# Reading a Nanobody Interface on a DUF4493 Domain

## The target and its site

The target is a DUF4493 domain-containing protein from Bacteroidaceae; the sequence shown may be one domain of it.

Target sequence: MKMKNYLKLLSSIVLLAFIGSCSSEDGKESVSGQGSIMVDLSTNLSYSRAVDESAYLNVKNYKVSLYKGEDPVYTDKLYEDLDVEQKVDFGVSYTLTAYYGEDVAAGYDKLYVKGSESFTVSQGDKKTVSIVCKPANARITLVYKGNDDNDAFEDYFQDCTVTVKTDYMDEAWTMNKSNEGQQLYLKTGDEGTDATLSFSLIDKNGEPVSVDNFTTSKVIDLKPCYSYTLTIKPNATDIAGGKVGLEITVDDGVTEEDVTVDIPGDYIPS

The binder is a nanobody, a single antibody domain that binds mainly through three loops, CDR1, CDR2 and CDR3. Its residues are numbered sequentially along the chain.

Starting nanobody: QVQLQESGGGLVQAGGSLRLSCAASGSIGNAIWMGWYRQAPGKQREFVAISLGDAAYYAGSVKGRFTISRDNAKNTVYLQMNSLEPEDTAVYYCNVRTLVDTYWGQGTQVTVSA

The two are predicted to dock like this:
Amino acid sequence: MKMKNYLKLLSSIVLLAFIGSCSSEDGKESVSGQGSIMVDLSTNLSYSRAVDESAYLNVKNYKVSLYKGEDPVYTDKLYEDLDVEQKVDFGVSYTLTAYYGEDVAAGYDKLYVKGSESFTVSQGDKKTVSIVCKPANARITLVYKGNDDNDAFEDYFQDCTVTVKTDYMDEAWTMNKSNEGQQLYLKTGDEGTDATLSFSLIDKNGEPVSVDNFTTSKVIDLKPCYSYTLTIKPNATDIAGGKVGLEITVDDGVTEEDVTVDIPGDYIPS
Amino acid sequence: QVQLQESGGGLVQAGGSLRLSCAASGSIGNAIWMGWYRQAPGKQREFVAISLGDAAYYAGSVKGRFTISRDNAKNTVYLQMNSLEPEDTAVYYCNVRTLVDTYWGQGTQVTVSA
């Protein structure tokens, strides 16, 4: 069993809200019935091996919104542009949100990071509201292997393509062996989403294996903040039977699960 | 639910060229591949080419002579056939694979005369 690698680079940079700001020049007195807040934004990136994380570690790039109930007080204000002290009404529920990146349905290099914190204040209080941002989408990476340590995927098949479709996507996304190691980011929502994975196997002659009467797809549950490695390898069974199948392993960074796609040998041209 | 209409077949002399088209009607937004198979008289249907994602795959007998392409706006796949040989004579069938089913066109005849 493979444990989620907590030791991968985690960003826990905490910026103090007291760094120089023109907001300290606000000459308004506290209104009776108000408190104030200071925002302390940090980020915790669980899949820190992204190609360029440095922008996501810099909290100055993050946009912040503050809501009084459902009513915006401000939206999409850069963290570095926040007032040092934001006046708020006491006894009222507020929600602070922050994000960086684009919330797209699918894309390479499309990490999306967000956080949310709800709070109230007492009259006259100065409260620091800490908000921690984390990856809010999932990513998929392909790895191709041989049947064992002595061969390669190319000894059995020319290619195996993976087509990914979620309810967030208008069109499916297809990856193949030339995309090995690339990271496809997928929107999941806060509770996750189902992703349909469909596999198309190409034999050594360049011909697609026909699979008209059996399942060549699998549904997996994509969760936010998860990285999925799909290991695609031949499953060479008894040579007397002449069967060569396909084994696909899904590793979500916490547990390793096998997704076996059985392709009878009589559907694979010799 | 999906209907396929081939066109562009005909009679051509060896060394000539033809371009086949296959227009798909209905919903193909979840298509996995679009491609071509062919069947010569007395032979089994055989693979010619497929377009799958950003990749194209070809049978060895046509590689370098045939080119598959797609126009996603028109839901149409094309097969450009160059340097045609008498052995290319066959009925050419459009094939589309979706997540739920595989669809075939009615076929278009290609005849290559010596």

The site combines strands, which carry target residues such as D159, T161, S200 and I202, with a nearby loop containing G206, E207 and P208. In the starting pose, binder residues W33, F47 and I50 pack against P208, L52 packs against T161, and Y57 packs on D159 and I202 while hydrogen bonding to D159.

Structures and binding changes alike are computed, not measured: the changes follow a structure prediction model's own rating of each variant's interface. Each candidate below modifies the template, meaning the best design so far.

## The tip of CDR1

The first candidate carries G29M in CDR1. G29 only grazes the target's E171 and A172. Does this substitution compromise predicted binding relative to the template?

No, it is predicted to match it, and the template stays unchanged. M29 makes no steady contact with the target. The longer, oily side chain probably finds no partner here, so little is gained or lost.

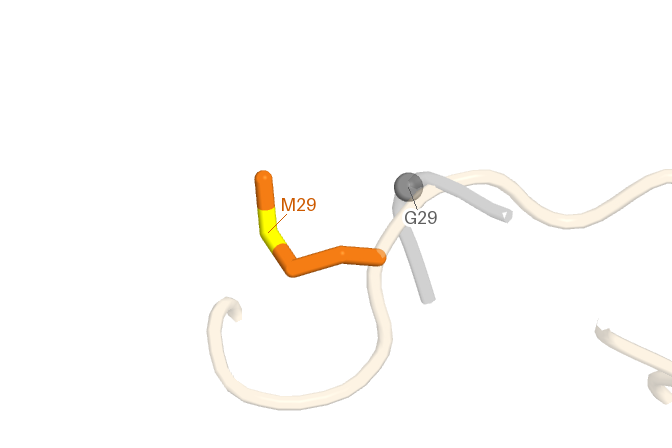
Close-up of G29M, with the old side chain in gray and the new one in orange; no target residue, which would be blue, is close enough to be drawn. Each close-up shows one of several predicted models, with close polar atoms joined by dashes; some don't hold up in repeat predictions, and the text doesn't count them.

## The heart of CDR2

Y57 hydrogen bonds to the target's D159 and packs on D159 and I202. Y57F keeps the aromatic ring but removes the hydroxyl. Is this variant predicted to be a poorer binder than the template?

Yes, a far poorer one, so Y57 stays. The model no longer settles on a convincing placement for the complex. Since only the hydroxyl is gone, its polar contact with D159 is the likely loss.

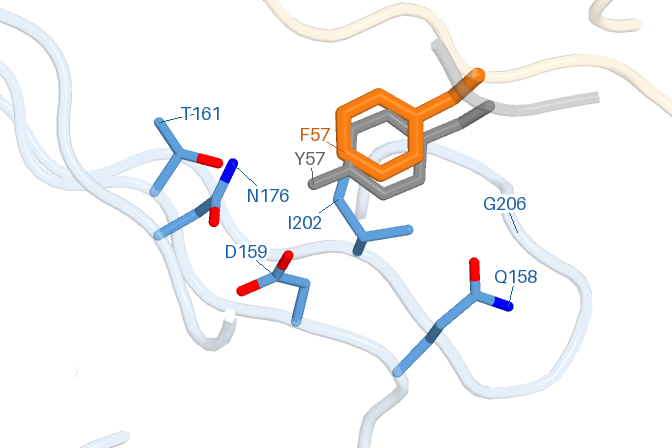
Close-up of Y57F with target residues including D159, T161 and I202.

Y57A goes further at the same position, removing both the ring that packs on D159 and I202 and the hydroxyl that bonds to D159. Should it be avoided?

Yes, predicted binding drops sharply, and the template keeps its tyrosine. Again the predicted pose is unreliable. Alanine is probably too small and too plain to replace either kind of contact.

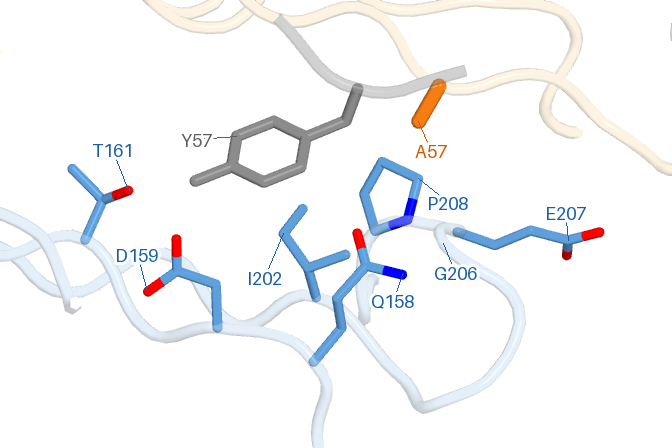
Close-up of Y57A with target residues including D159, I202 and P208.

I50 packs on the target's P208. I50R replaces a compact, oily side chain with a long, positively charged one. Does it compromise predicted binding relative to the template?

Yes, severely, and I50 is retained. No trustworthy interface is modelled. A charge is probably a poor match for a spot where the original contact is nonpolar.

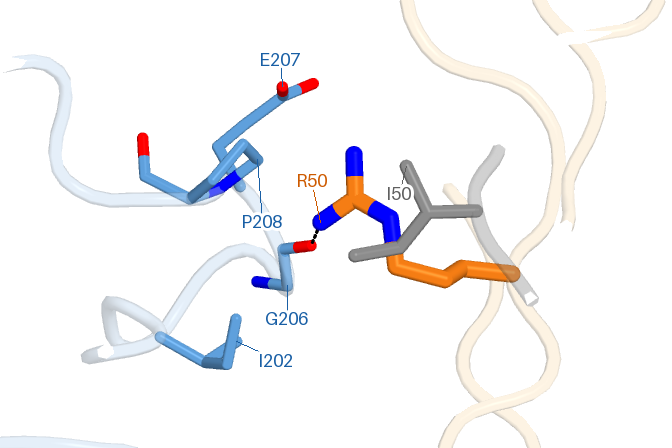
Close-up of I50R with target residues I202, G206, E207 and P208.

The next candidate combines G53S, Y57H and R97Q. G53 sits lightly against the target's T174, Y57 makes its D159 and I202 contacts, and R97 in CDR3 lies close to V211 and T216. Is this triple variant predicted to be a poorer binder than the template?

Yes, much poorer, and none of the three is carried forward. The complex loses its dependable pose. Histidine's different shape and polarity may not replace tyrosine, but the three effects cannot be separated.

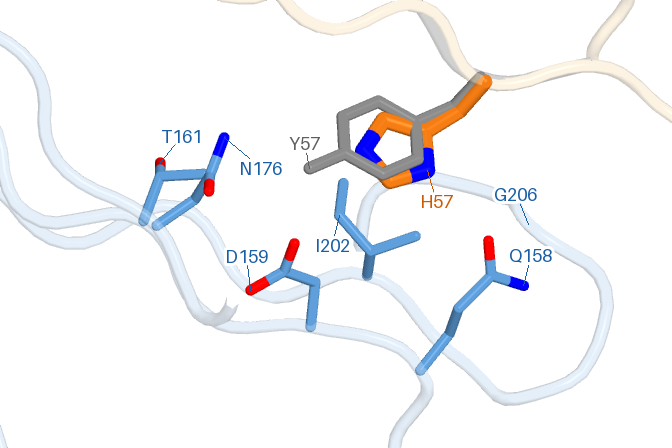
Close-up of Y57H, laid onto the earlier design's pose, with target residues including D159, T161 and I202.

## The inner side of CDR1

I32 lightly touches the target's T163, S198 and S200. I32V trims this side chain slightly while keeping it oily. Should it be avoided?

No, it boosts predicted binding, and V32 joins the template. V32 itself makes no steady target contact. Instead, W33 gains a hydrogen bond to S200 and packing on I202, while Y57 gains a hydrogen bond to T161. The smaller side chain may give its neighbors room to settle.

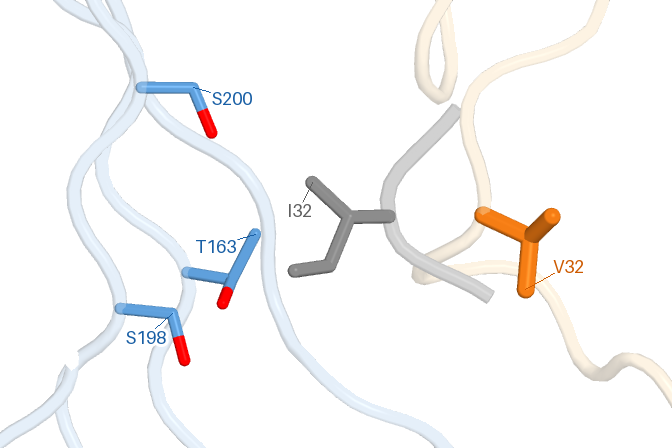
Close-up of I32V with target residues T163, S198 and S200.

## Where CDR2 meets CDR3

Now L52V, Y57A and L99A arrive together. L52 packs on the target's T161 and T174. Y57 hydrogen bonds to D159, T161 and N176 and packs on D159, I202 and G206. L99, in CDR3, lightly meets S198 and T215. Does this combination compromise predicted binding relative to the template?

Yes, drastically, so all three original residues remain. The modelled interface falls apart. Each substitution shortens a side chain, which probably costs packing, though the share owed to each is unknown.

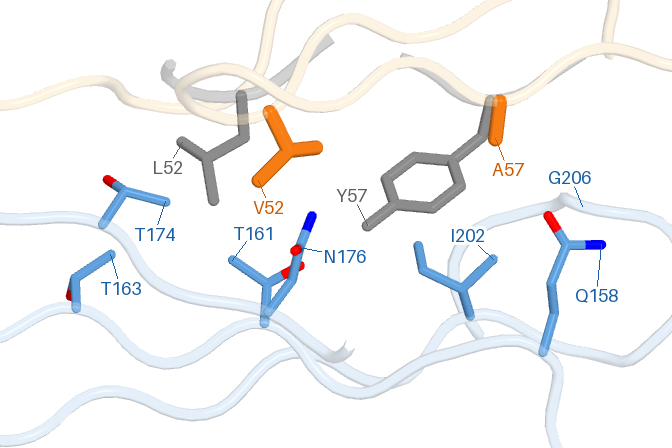
Close-up of Y57A and L52V, laid onto the earlier design's pose, with target residues including T161, T174 and I202.

L99R changes only the CDR3 residue that lies lightly against the target's S198 and T215. Is it predicted to be a poorer binder than the template?

Yes, a far poorer one, and L99 stays. The model finds no pose it can support. Swapping an oily side chain for a larger, positively charged one probably disrupts this part of the interface.

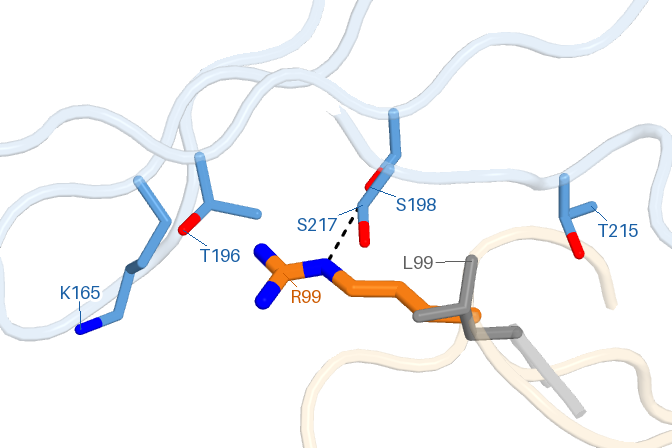
Close-up of L99R with target residues including K165, S198 and T215.

The following candidate joins A55V, Y57R and L99I. A55 brushes the target's N176; Y57 still has its three hydrogen bonds and its packing on D159, I202 and G206; L99 remains near S198 and T215. Should this set be avoided?

Yes, predicted binding falls steeply, and the template is untouched. No reliable arrangement emerges. Arginine lacks tyrosine's aromatic ring, a plausible problem at position 57, but the set does not reveal which substitution does the damage.

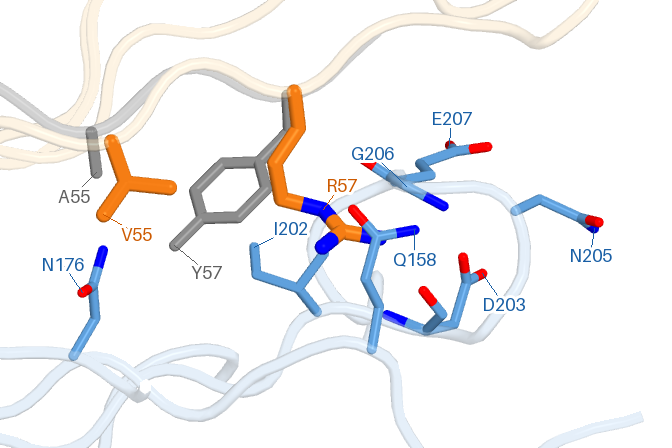
Close-up of Y57R and A55V, laid onto the earlier design's pose, with target residues including N176, I202 and G206.

L52I rearranges a side chain without changing its size or its oily character. L52 packs on the target's T161 and T174. Does the substitution compromise predicted binding relative to the template?

No, it is a predicted improvement, and I52 enters the template. I52 packs on T161 alone. Elsewhere, N30 and L99 now pack on K165, while W33 loses its S200 bond and I202 packing, and Y57 loses its T161 bond. With contacts both won and lost, the list does not clearly explain the gain.

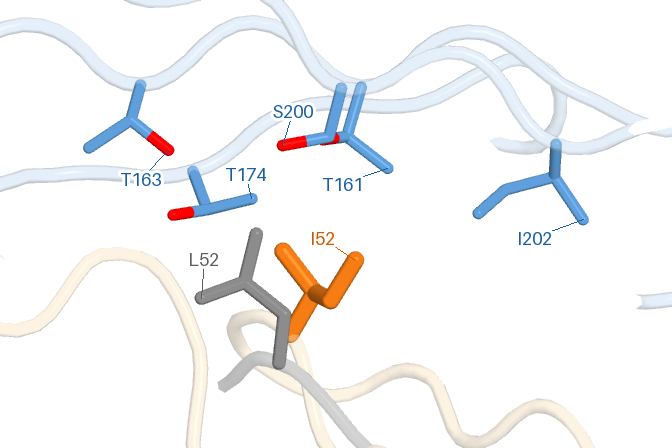
Close-up of L52I with target residues including T161, T174 and I202.

N30E, G53A and Y57N come next. N30 packs on the target's K165, G53 lies near T174, and Y57 hydrogen bonds to D159 while packing on D159, T161 and I202. Is this variant predicted to be a poorer binder than the template?

Yes, greatly so, and nothing is carried forward. Confidence in the pose disappears. Asparagine is polar but has no aromatic ring, which may hurt at position 57; the effects of E30 and A53 stay hidden.

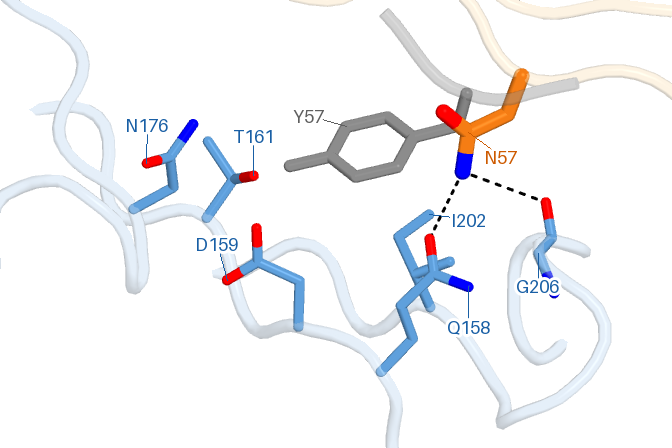
Close-up of Y57N with target residues including D159, T161 and I202.

## The K165 corner

Another trio follows: N30D, W33Q and T98D. N30 packs on the target's K165, W33 packs on S200 and P208, and T98 in CDR3 has no steady contact. Should these substitutions be avoided?

No, together they boost predicted binding, and all three enter the template. D30 forms a salt bridge with K165, packs on K165 and A172, and hydrogen bonds to A172's backbone. Q33 hydrogen bonds to S200, and D98 comes near S198. I52 adds packing on S200 and I202, and L99's backbone bonds to S198, although Y57 loses its D159 bond. Opposite charges at D30 and K165 offer a likely benefit, but the trio does not show who earns the credit.

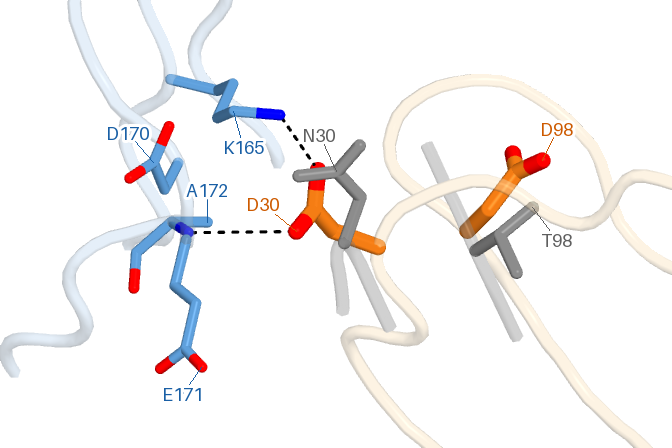
Close-up of N30D and T98D with target residues K165, D170, E171 and A172.

D30G removes that aspartate's side chain, and with it the means to make the K165 salt bridge and the A172 contacts. Does it compromise predicted binding relative to the template?

Yes, it does, so D30 stays. G30 has no steady target contact, and L99 loses its packing on S198. Y57 regains its hydrogen bond to D159, but that does not make up the difference. Losing the charge pair with K165 is the likely cause.

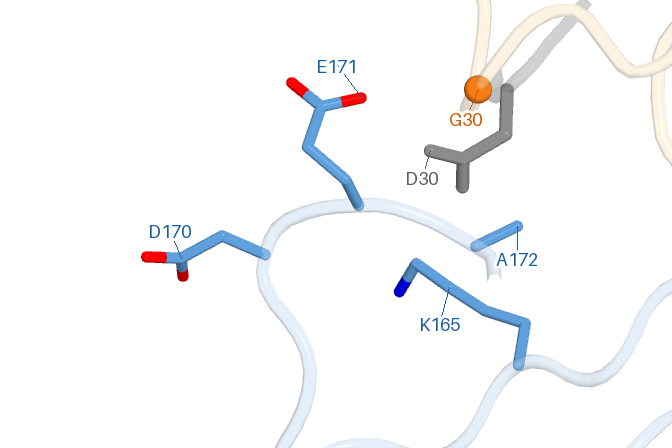
Close-up of D30G with target residues K165, D170, E171 and A172.

## The edges of CDR2 and CDR3

A55K places a long, positively charged side chain where A55 has no steady target contact. Is the variant predicted to be a poorer binder than the template?

No, an equivalent one, and the template keeps A55. K55 does form a salt bridge with the target's D159. The contacts do not show why this adds no advantage.

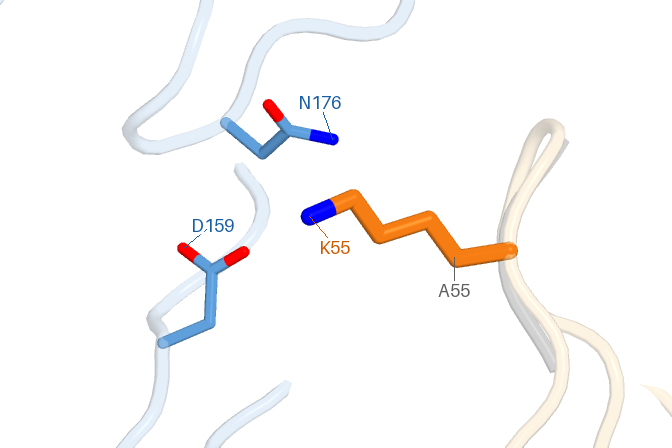
Close-up of A55K with target residues D159 and N176.

V100, in CDR3, lightly touches the target's T196 and S217. V100Y introduces a much larger aromatic side chain. Should it be avoided?

Yes, predicted binding drops, and V100 remains. Y100 only skims T196, while neighboring L99 loses both its packing on S198 and its backbone hydrogen bond there. The added bulk probably disturbs that neighbor.

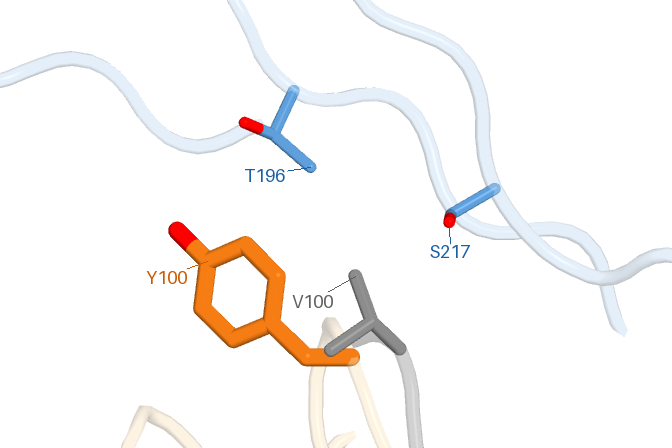
Close-up of V100Y with target residues T196 and S217.

One more candidate unites D30G, I52V and Y58W. D30 holds K165 and A172, I52 packs on T161, S200 and I202, and Y58 lies lightly against G206. Does this combination compromise predicted binding relative to the template?

Yes, it does, and the template stands. G30 has no steady contact, V52 keeps only T161, W58 still just grazes G206, and L99 loses its S198 packing. D30G alone is already predicted to weaken binding, so the other two substitutions cannot be judged here.

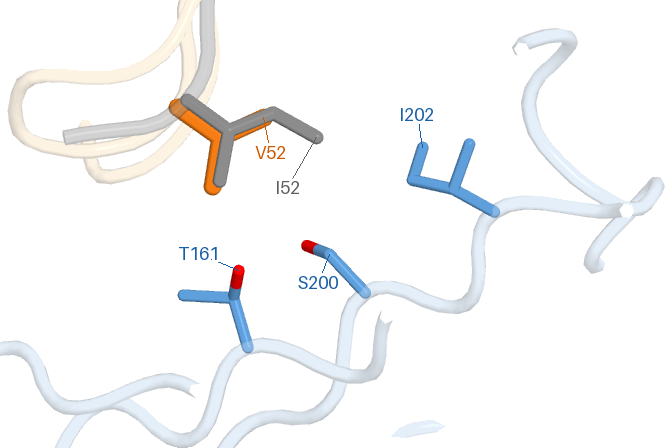
Close-up of I52V with target residues T161, S200 and I202.

The overall best is therefore the template carrying N30D, I32V, W33Q, L52I and T98D, predicted to bind far better than the starting nanobody.

Final nanobody: QVQLQESGGGLVQAGGSLRLSCAASGSIGDAVQMGWYRQAPGKQREFVAISIGDAAYYAGSVKGRFTISRDNAKNTVYLQMNSLEPEDTAVYYCNVRDLVDTYWGQGTQVTVSA

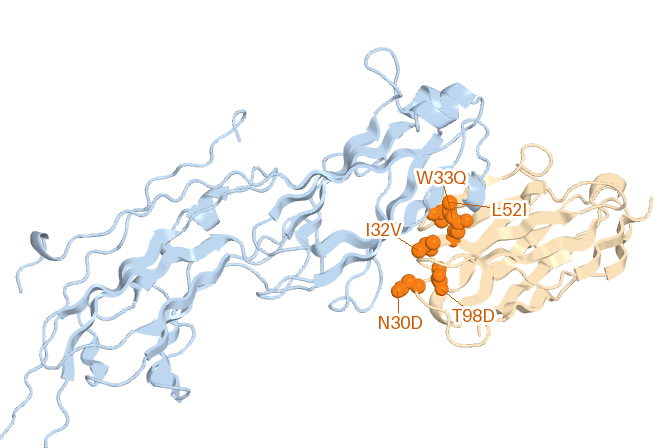
The whole final complex, with the target in pale blue, the binder in pale orange, and the side chains that differ from the start as orange spheres.

## What this target wants from a binder

In CDR2, the predictions favor tyrosine at position 57. Phenylalanine and alanine each fail badly alone, and histidine, arginine and asparagine appear only in failing combinations. Both ring and hydroxyl seem useful, yet the final pose keeps packing on I202 and G206 without the D159 bond, so that bond is not the whole story. Position 50 favors a compact, oily side chain against P208, not arginine. Isoleucine is preferred to leucine at 52; valine there remains unresolved.

In CDR1, a negative charge at position 30 suits K165: aspartate outperforms glycine, while glutamate is never tested alone. Valine is favored over isoleucine at 32. Q33 hydrogen bonds to S200, but its separate value, like that of D98, is unknown.

In CDR3, leucine at 99 is favored over arginine, and small V100 over bulky tyrosine. R97 contacts S198, F199 and T216 in the final pose, but its replacement is tried only within a failing group.

Positions 29 and 55 look tolerant, accepting methionine and lysine without predicted gain. The main things to avoid are disturbing Y57, placing arginine at 50 or 99, and crowding position 100. An added contact, even a salt bridge, does not guarantee stronger predicted binding.